Client: The target is an ATP synthase F1 complex delta/epsilon subunit N-terminal domain-containing protein. Its site puts greasy strand surfaces beside charged loops, so a binder must cover hydrocarbon without leaving buried charges unpaired. My binder is an antibody Fv, with heavy (HC) and light (LC) chains each numbered sequentially.

Target: MKLKVRIITPNGLFVDDKEYDSAYIQTTDGDMTILPMHAPIVSTLKIGTVTLADGSNKEHIHVHRGLVKIDANGIKIITERLYLVDDSGIRKETPAHL

Starting design: VH: QVQLQESGPGLVKPSETLSLTCTVSGFSISNYFFHWVRQAPGKGLEWLGVIDGDGLSAYNTPFTSRLTISVDTSKNQFSLKLSSVTAADTAVYYCARSDDLAFAHWGQGTLVTVSS VL: EIVLTQSPDFQSVTPKEKVTITCRASQSVDDELHWYQQKPDQSPKLLIKHVSTLESGIPSRFSGSGSGTDFTLTINSLEAEDAATYYCQQSYTFRDTFGQGTKLEIK

Predicted complex (target, then binder):
């Protein structure tokens, strides 16, 4: 079972309903790992890293302020500013979408 | 062109609910943050809250019990309701869109007076 | 909560002089600090975003500097039309986003 992820910016859908094993997020209500079929949460994001995991592959996304909605259907993040970072948190080239 | 316009009653009685609408034209609201900011006469700017195109919102701490911001995507509108108003809520109310984290687009503002 | 404190609250200034307005944040906001100009009976107007990036159409006499907690708006040769109230705003969080304002008047 996979987690459906949508990440929205003013430039468009950075992640368009793609499937991952889990998402790690940092919210004002606490930091958490989101798995498929999660109970409903609505919160605001802290400035920090969203980590999307799919097997051994991880994508680390630095996000500025944002809103997050989580439910059984997946996770939606909307933010005005994001970029990719490596495992050390150093910014790397960020494509228009993942 | 991005255009925002506030509308609603200019006079509200104490203890009642202040209700305003912001009409957005020139673009779809789906991918943006929209904000309410107010300014009491002779005072500074006070951020009230934010909403996205799907209705997810966050409010300034003093207003969390009284403020509701909502969106109607079919009309390209978002709205503010502030309950239990007092004279301290008399202000010019602005709607705004943030672009790249700054407020580049503002409505003209509408004065709401709270008076008996 | 992040509090933005501007200084001075009010300044009476002579045309063609250099004017400096400061904004101090209660905690670091990195480079997420923006400046607005507001004239009487008008909506705020974005001048500078992200500390130092001048918005399109804003005269080059306006500049911004700073980082972290201490930020400055500078008007290098004041014009009469610059008489207004100036606000800083942080976008590091959604809450408590504006300074209290600095009013400039022409002598």
């Amino acid at each position: 079972m996979k987690l459906k992820v949508r990440i929205i910016t003013p430039n468009g859908l950075f992640v368009d309903d793609k499937e991952y094993d889990s998402a790690y997020i940092q919210t004002t209500d606490g930091d958490m790992t989101i798995l498929p079929m999660h109970a409903p949460i609505v919160s605001t994001l802290k400035i920090g890293t969203v980590t999307l995991a799919d097997g051994s592959n991880k994508e680390h996304i630095h996000v500025h302020r944002g809103l997050v909605k989580i439910d059984a259907n997946g996770i939606k993040i909307i933010t005005e500013r994001l970029y990719l970072v490596d495992d050390s948190g150093i910014r790397k080239e960020t494509p228009a979408h993942l | 062109q991005v255009q925002l316009q506030e509308s609603g009653p200019g006079l509200v009685k104490p203890s009642e609910t202040l209700s305003l609408t912001c009409t957005v034209s020139g673009f779809s609201i789906s991918n943006y943050f929209f904000h309410w900011v107010r300014q009491a006469p002779g005072k500074g700017l006070e951020w009230l809250g934010v909403i996205d195109g799907d209705g997810l919102s966050a409010y300034n701490t003093p207003f969390t019990s009284r403020l509701t911001i909502s969106v109607d995507t079919s009309k390209n509108q978002f709205s503010l309701k502030l309950s239990s108003v007092t004279a301290a809520d008399t202000a010019v109310y602005y709607c705004a869109r943030s672009d790249d984290l700054a407020f580049a687009h503002w409505g003209q503002g509408t004065l709401v007076t709270v008076s008996s | 909560e992040i509090v933005l404190t501007q200084s001075p609250d009010f300044q009476s200034v002579t045309p063609k002089e250099k004017v400096t307005i400061t904004c101090r944040a209660s905690q670091s906001v990195d480079d997420e600090l923006h400046w607005y100009q507001q004239k009487p009976d008008q909506s705020p107007k974005l001048l500078i975003k992200h500390v130092s990036t001048l918005e399109s159409g804003i005269p080059s006499r306006f500049s911004g500097s700073g980082s972290g907690t201490d930020f400055t708006l500078t008007i290098n040769s004041l014009e009469a039309e610059d008489a207004a109230t100036y606000y800083c705003q942080q976008s590091y969080t959604f809450r408590d986003t504006f300074g209290q304002g600095t009013k400039l008047e022409i002598k």

Consultant: Every structure and binding outcome here is computed, and none is measured. Each step starts from the best design so far.

Client: LC His50 only grazes target Arg81. Does H50Y strengthen binding?

Consultant: No, predicted binding gets much weaker. No reliable pose emerges, and so slight an original contact doesn't explain the loss.

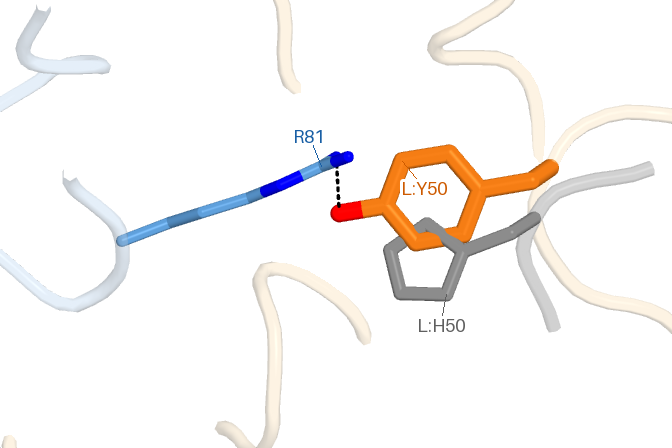
LC H50Y beside target Arg81, with the old side chain gray, the new one orange and target residues blue. Here and below, any dashes link polar atoms that lie close in one sampled model; some don't hold up in repeat predictions, and the text doesn't count them.

Client: LC Ser91 hydrogen-bonds through its backbone to target His64. Does S91R reduce affinity?

Consultant: Yes, it sharply reduces predicted affinity, and the pose is uncertain. A long cation may be hard to fit near target Arg65.

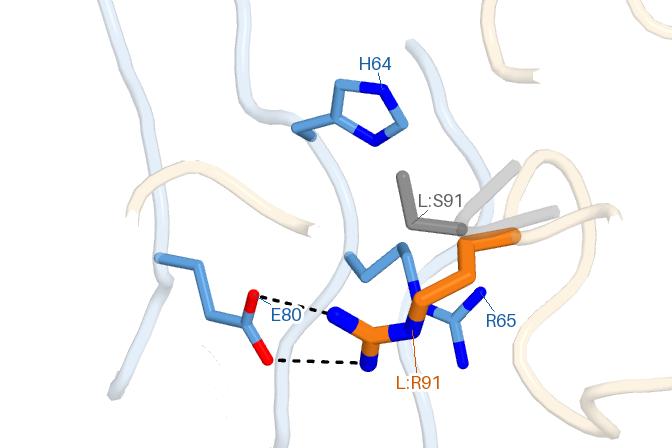
LC S91R with target His64, Arg65 and Glu80.

Client: HC Ser98 hydrogen-bonds to target Glu80. What's the verdict on S98K?

Consultant: Unfavourable, with weaker predicted binding and no dependable pose. Lysine could in principle pair with glutamate, but it probably overshoots a space suited to a short hydroxyl.

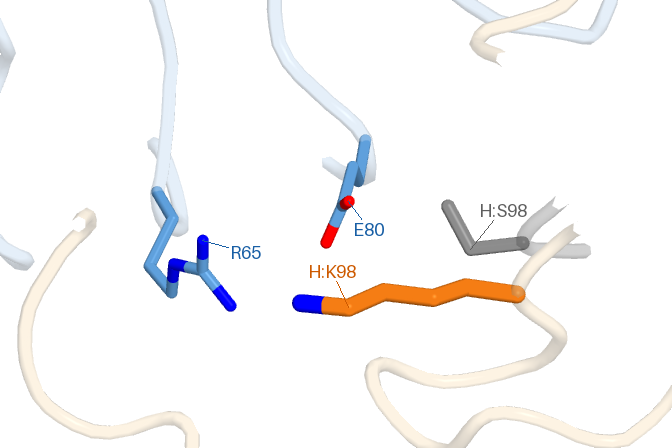
HC S98K with target Arg65 and Glu80.

Client: LC Phe94 lies against target Arg65, Gly66 and Leu67. Would you expect F94L to loosen the hold?

Consultant: Yes, the modelled hold loosens greatly, leaving no trustworthy pose. Leucine is still greasy, but its branched shape may not replace a flat ring over glycine's exposed backbone.

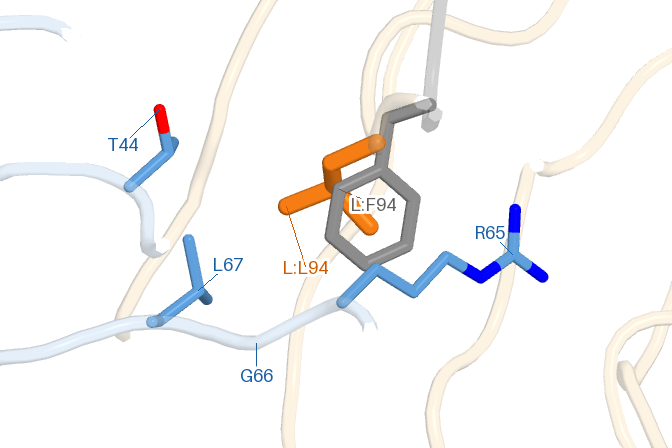
LC F94L with target Thr44, Arg65, Gly66 and Leu67.

Client: Tell me if LC F94Y, replacing the same ring on that patch, compromises binding.

Consultant: Yes, predicted binding is badly compromised. The new contacts are uncertain, but the added hydroxyl may lack room or a partner.

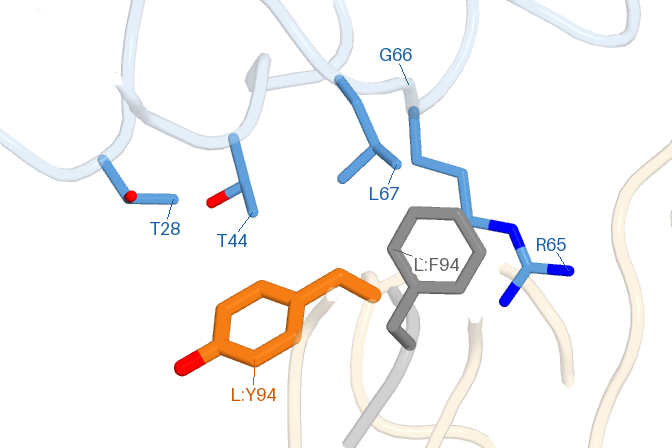
LC F94Y with target Thr28, Thr44, Arg65, Gly66 and Leu67.

Client: LC F94Q offers that patch an amide. Would you keep it or drop it?

Consultant: Drop it; computed binding suffers heavily, with no settled pose. A flexible polar group probably cannot reproduce the ring's nonpolar packing.

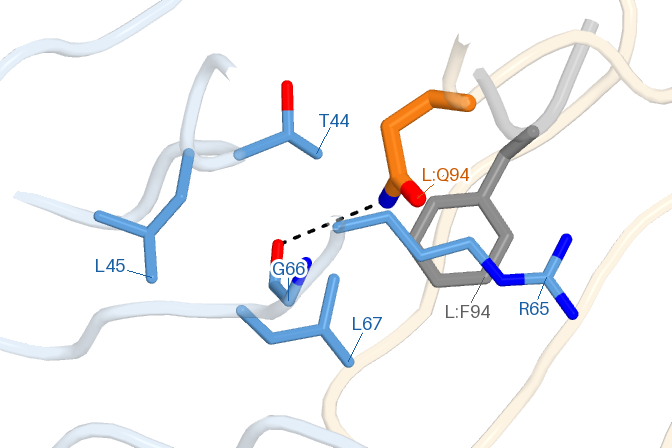
LC F94Q with target Thr44, Leu45, Arg65, Gly66 and Leu67.

Client: Does LC F94K, putting a charge there, strengthen binding?

Consultant: No, binding is predicted to be far weaker, again without a clear pose. Repulsion from target Arg65 may contribute, but all these replacements suggest a need for phenylalanine's shape and nonpolar edge.

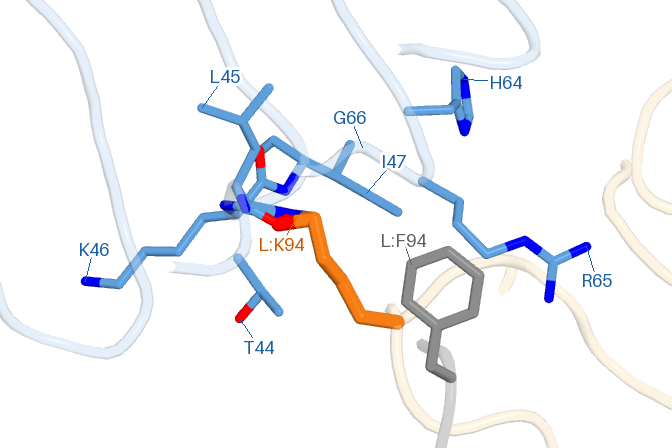
LC F94K with target Thr44, Ile47, His64, Arg65 and Gly66.

Client: HC Leu56 nestles against target Val42, Leu67, Val68 and Lys69. Does L56F reduce affinity?

Consultant: Yes, expected affinity falls steeply, and the binder has no convincing placement. The ring may be too bulky against these strands. The starting sequence remains the best design so far.

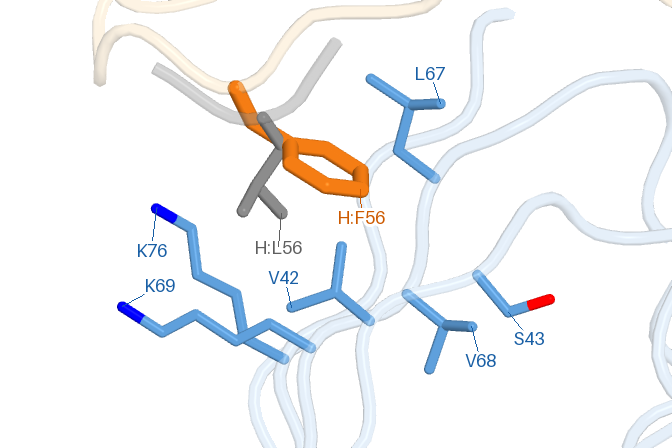
HC L56F with target Val42, Leu67, Val68 and Lys69.

Client: LC Tyr92 rests on target Ile47. What's the verdict on Y92A?

Consultant: Favourable: predicted binding improves greatly, and the change carries forward. LC Ala92 only brushes target Lys46, Ile47 and Arg65. Elsewhere, HC Ser98 gains a hydrogen bond to target Arg65, and HC Asp100 a salt bridge to target Arg81. LC Glu32 loses its own bridge to that arginine and trades packing against target His64 for a hydrogen bond. Removing the large ring may let neighbouring loops settle better.

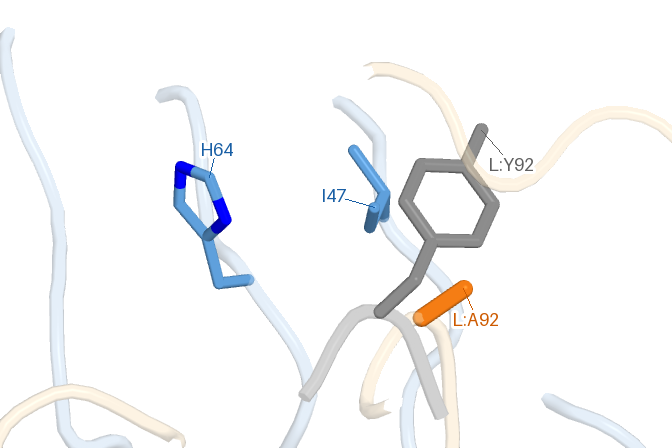
LC Y92A with target Ile47 and His64.

Client: HC Asp52 forms a salt bridge with target Lys76 and touches target Leu67 and Ile78. Would you expect D52F to loosen the hold?

Consultant: No, it tightens the modelled hold and joins the best design so far. The ring covers target Ile8 and Ile78. LC Glu32 regains packing against target His64, while HC Asn31 loses target Ile8 and HC Phe33 loses target Gly66. Covering the isoleucines probably repays the lost salt bridge, especially with HC Asp54 available to pair with the lysine.

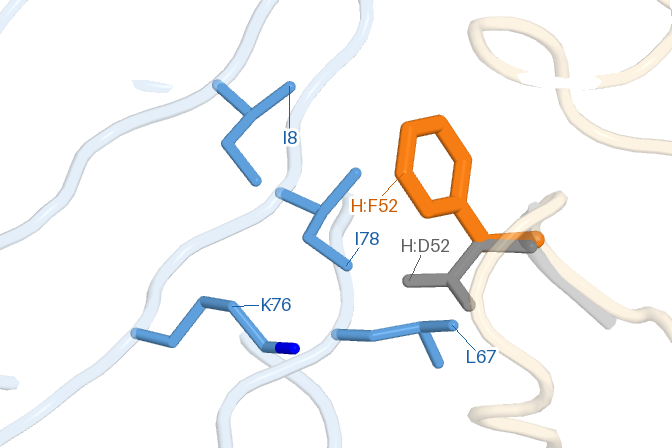
HC D52F with target Ile8, Leu67, Lys76 and Ile78.

Client: LC Asp96 makes a salt bridge with target Arg65. Tell me if D96R compromises binding.

Consultant: Yes, severely, according to the prediction. Two positive charges now sit close together. LC Ser91 and LC Phe94 stop packing against target Arg65, and HC Leu56 leaves target Lys69. Replacing attraction with repulsion likely outweighs a new backbone hydrogen bond from HC Asp100 to target Glu80.

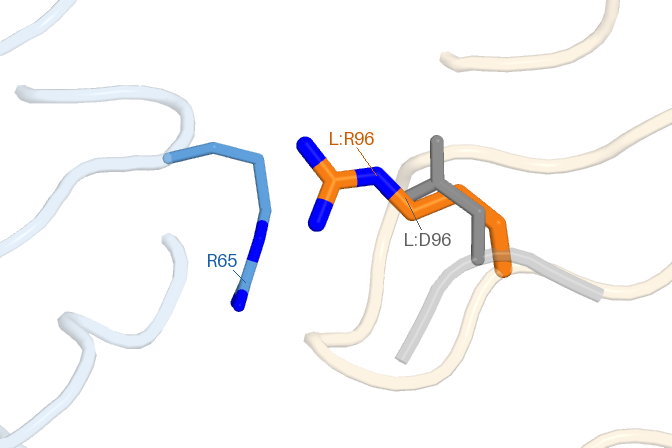
LC D96R with target Arg65.

Client: HC Asp100 pairs with the charge of target Arg81. Would you keep D100L or drop it?

Consultant: Either way; predicted binding hardly shifts, so aspartate stays. Leucine loses the bridge but makes a backbone hydrogen bond to target Glu80. LC Asp31 takes over pairing with the arginine and HC Tyr32 meets target Pro10, which may compensate.

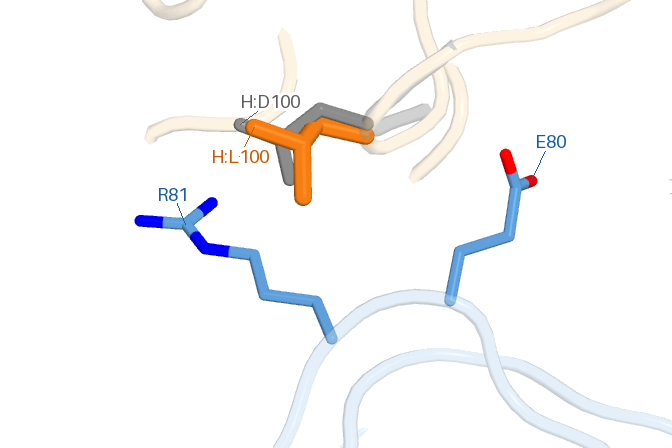
HC D100L with target Glu80 and Arg81.

Client: Does HC D100E, lengthening that same bridging acid, strengthen binding?

Consultant: No, computed binding stays about the same, and the change is set aside. Despite keeping the charge, glutamate also swaps the bridge for a backbone bond to target Glu80, and LC Asp31 again steps in. Target Arg81 seems able to change partners at little cost.

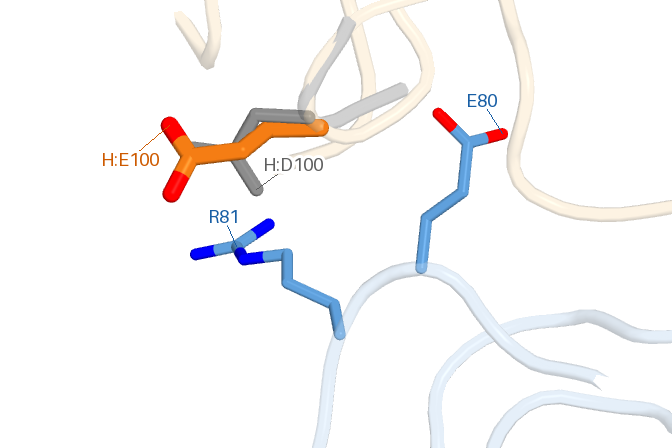
HC D100E with target Glu80 and Arg81.

Client: LC Glu32 touches and hydrogen-bonds to target His64. Does E32F reduce affinity?

Consultant: Yes, it reduces predicted affinity. The ring contacts target Ile47 and His64, but the hydrogen bond goes, and HC Leu101 slips off target Arg81. Added grease apparently cannot replace a polar partner here.

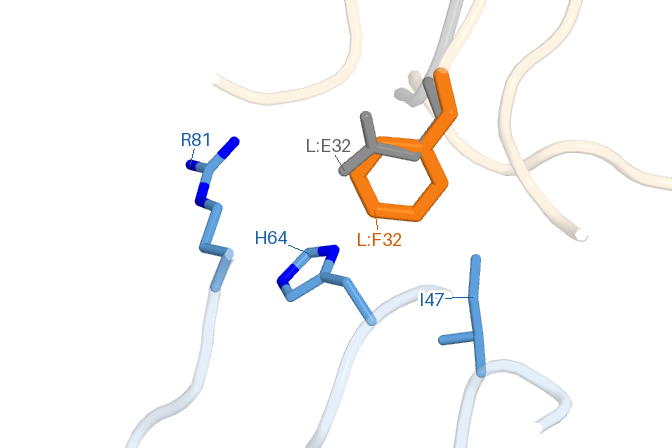
LC E32F with target Ile47, His64 and Arg81.

Client: HC Leu101 sits among target His64, Arg65, Glu80 and Arg81, with a backbone hydrogen bond to that glutamate. What's the verdict on L101N?

Consultant: Favourable: modelled binding improves, so this carries forward too. Asparagine keeps the backbone bond and touches both arginines, while adding hydrogen bonds to target Arg65 and the backbone of target His64. Target Arg81 shifts its salt bridge from HC Asp100 to LC Asp31 and loses a hydrogen bond with LC His50. An amide of roughly leucine's size probably suits this polar pocket better.

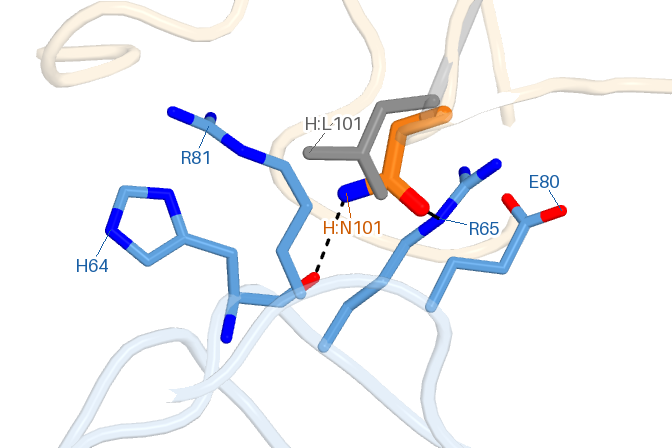
HC L101N with target His64, Arg65, Glu80 and Arg81.

Client: HC Ala104 has no lasting contact with the target. Would you expect A104G to loosen the hold?

Consultant: No, the predicted hold is essentially unchanged. Glycine makes no consistent contact either, so the methyl seems unimportant to binding. Alanine stays.

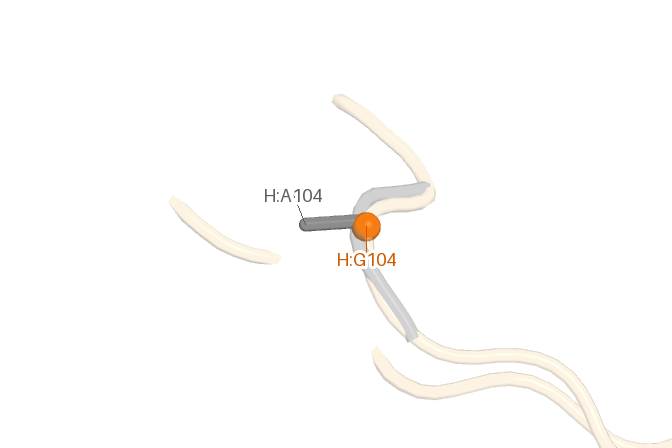
HC A104G, with no target residue near enough to draw.

Client: LC Arg95 also lacks a regular partner on the target. Tell me if R95P compromises binding.

Consultant: No, predicted binding is about intact, though the change isn't adopted. Proline finds no steady contact, and target Arg65 loses hydrogen bonds with HC Asn101 and the LC Thr93 backbone. The contacts don't explain why that costs so little.

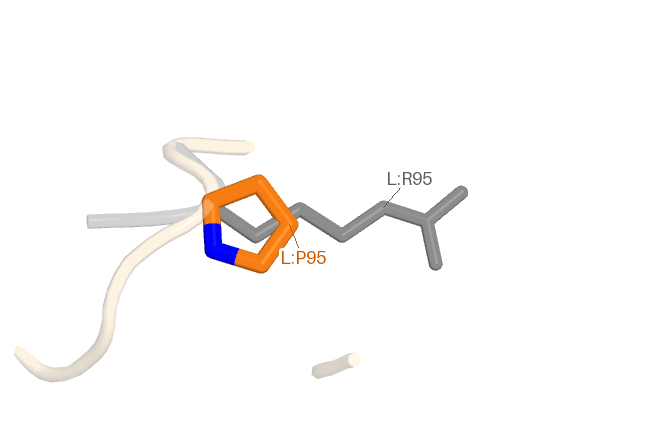
LC R95P, with no target residue near enough to draw.

Client: Which design is best overall?

Consultant: The one combining LC Y92A, HC D52F and HC L101N. It is predicted to bind far better than the start, with a confidently modelled interface.

Final design: VH: QVQLQESGPGLVKPSETLSLTCTVSGFSISNYFFHWVRQAPGKGLEWLGVIFGDGLSAYNTPFTSRLTISVDTSKNQFSLKLSSVTAADTAVYYCARSDDNAFAHWGQGTLVTVSS VL: EIVLTQSPDFQSVTPKEKVTITCRASQSVDDELHWYQQKPDQSPKLLIKHVSTLESGIPSRFSGSGSGTDFTLTINSLEAEDAATYYCQQSATFRDTFGQGTKLEIK

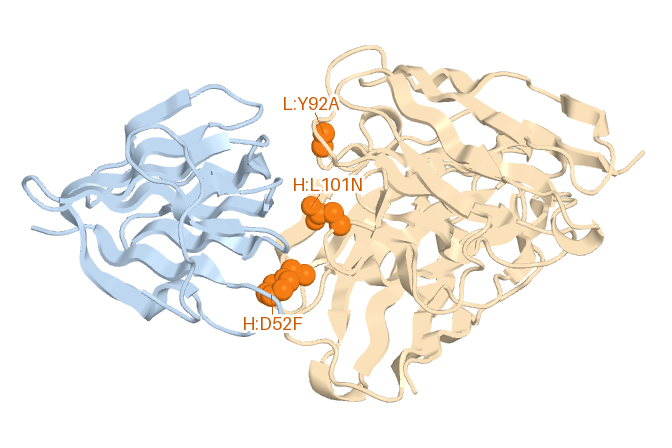
The final complex, with the target pale blue, the binder pale orange and side chains that differ from the start as orange spheres.

Client: What does this target want from a binder?

Consultant: Over the strands, the predictions favour fitted nonpolar side chains: HC Phe52 on target Ile8 and Ile78, HC Leu56 on target Val42 and Leu67, and LC Phe94 across target Gly66. HC Phe33 adds packing and HC Asp54 pairs with target Lys76, though neither is varied here.

At the charged loops, they favour short polar groups and acids: HC Ser98 for target Glu80, LC Asp96 for target Arg65, LC Glu32 for target His64, and HC Asn101 among them. LC position 92 does better with alanine than tyrosine, while HC position 100 tolerates either an acid or leucine.

They disfavour long cations near target Arg65, aromatic replacements at HC 56 or LC 32, tyrosine at LC 50, and every tested substitute for LC Phe94.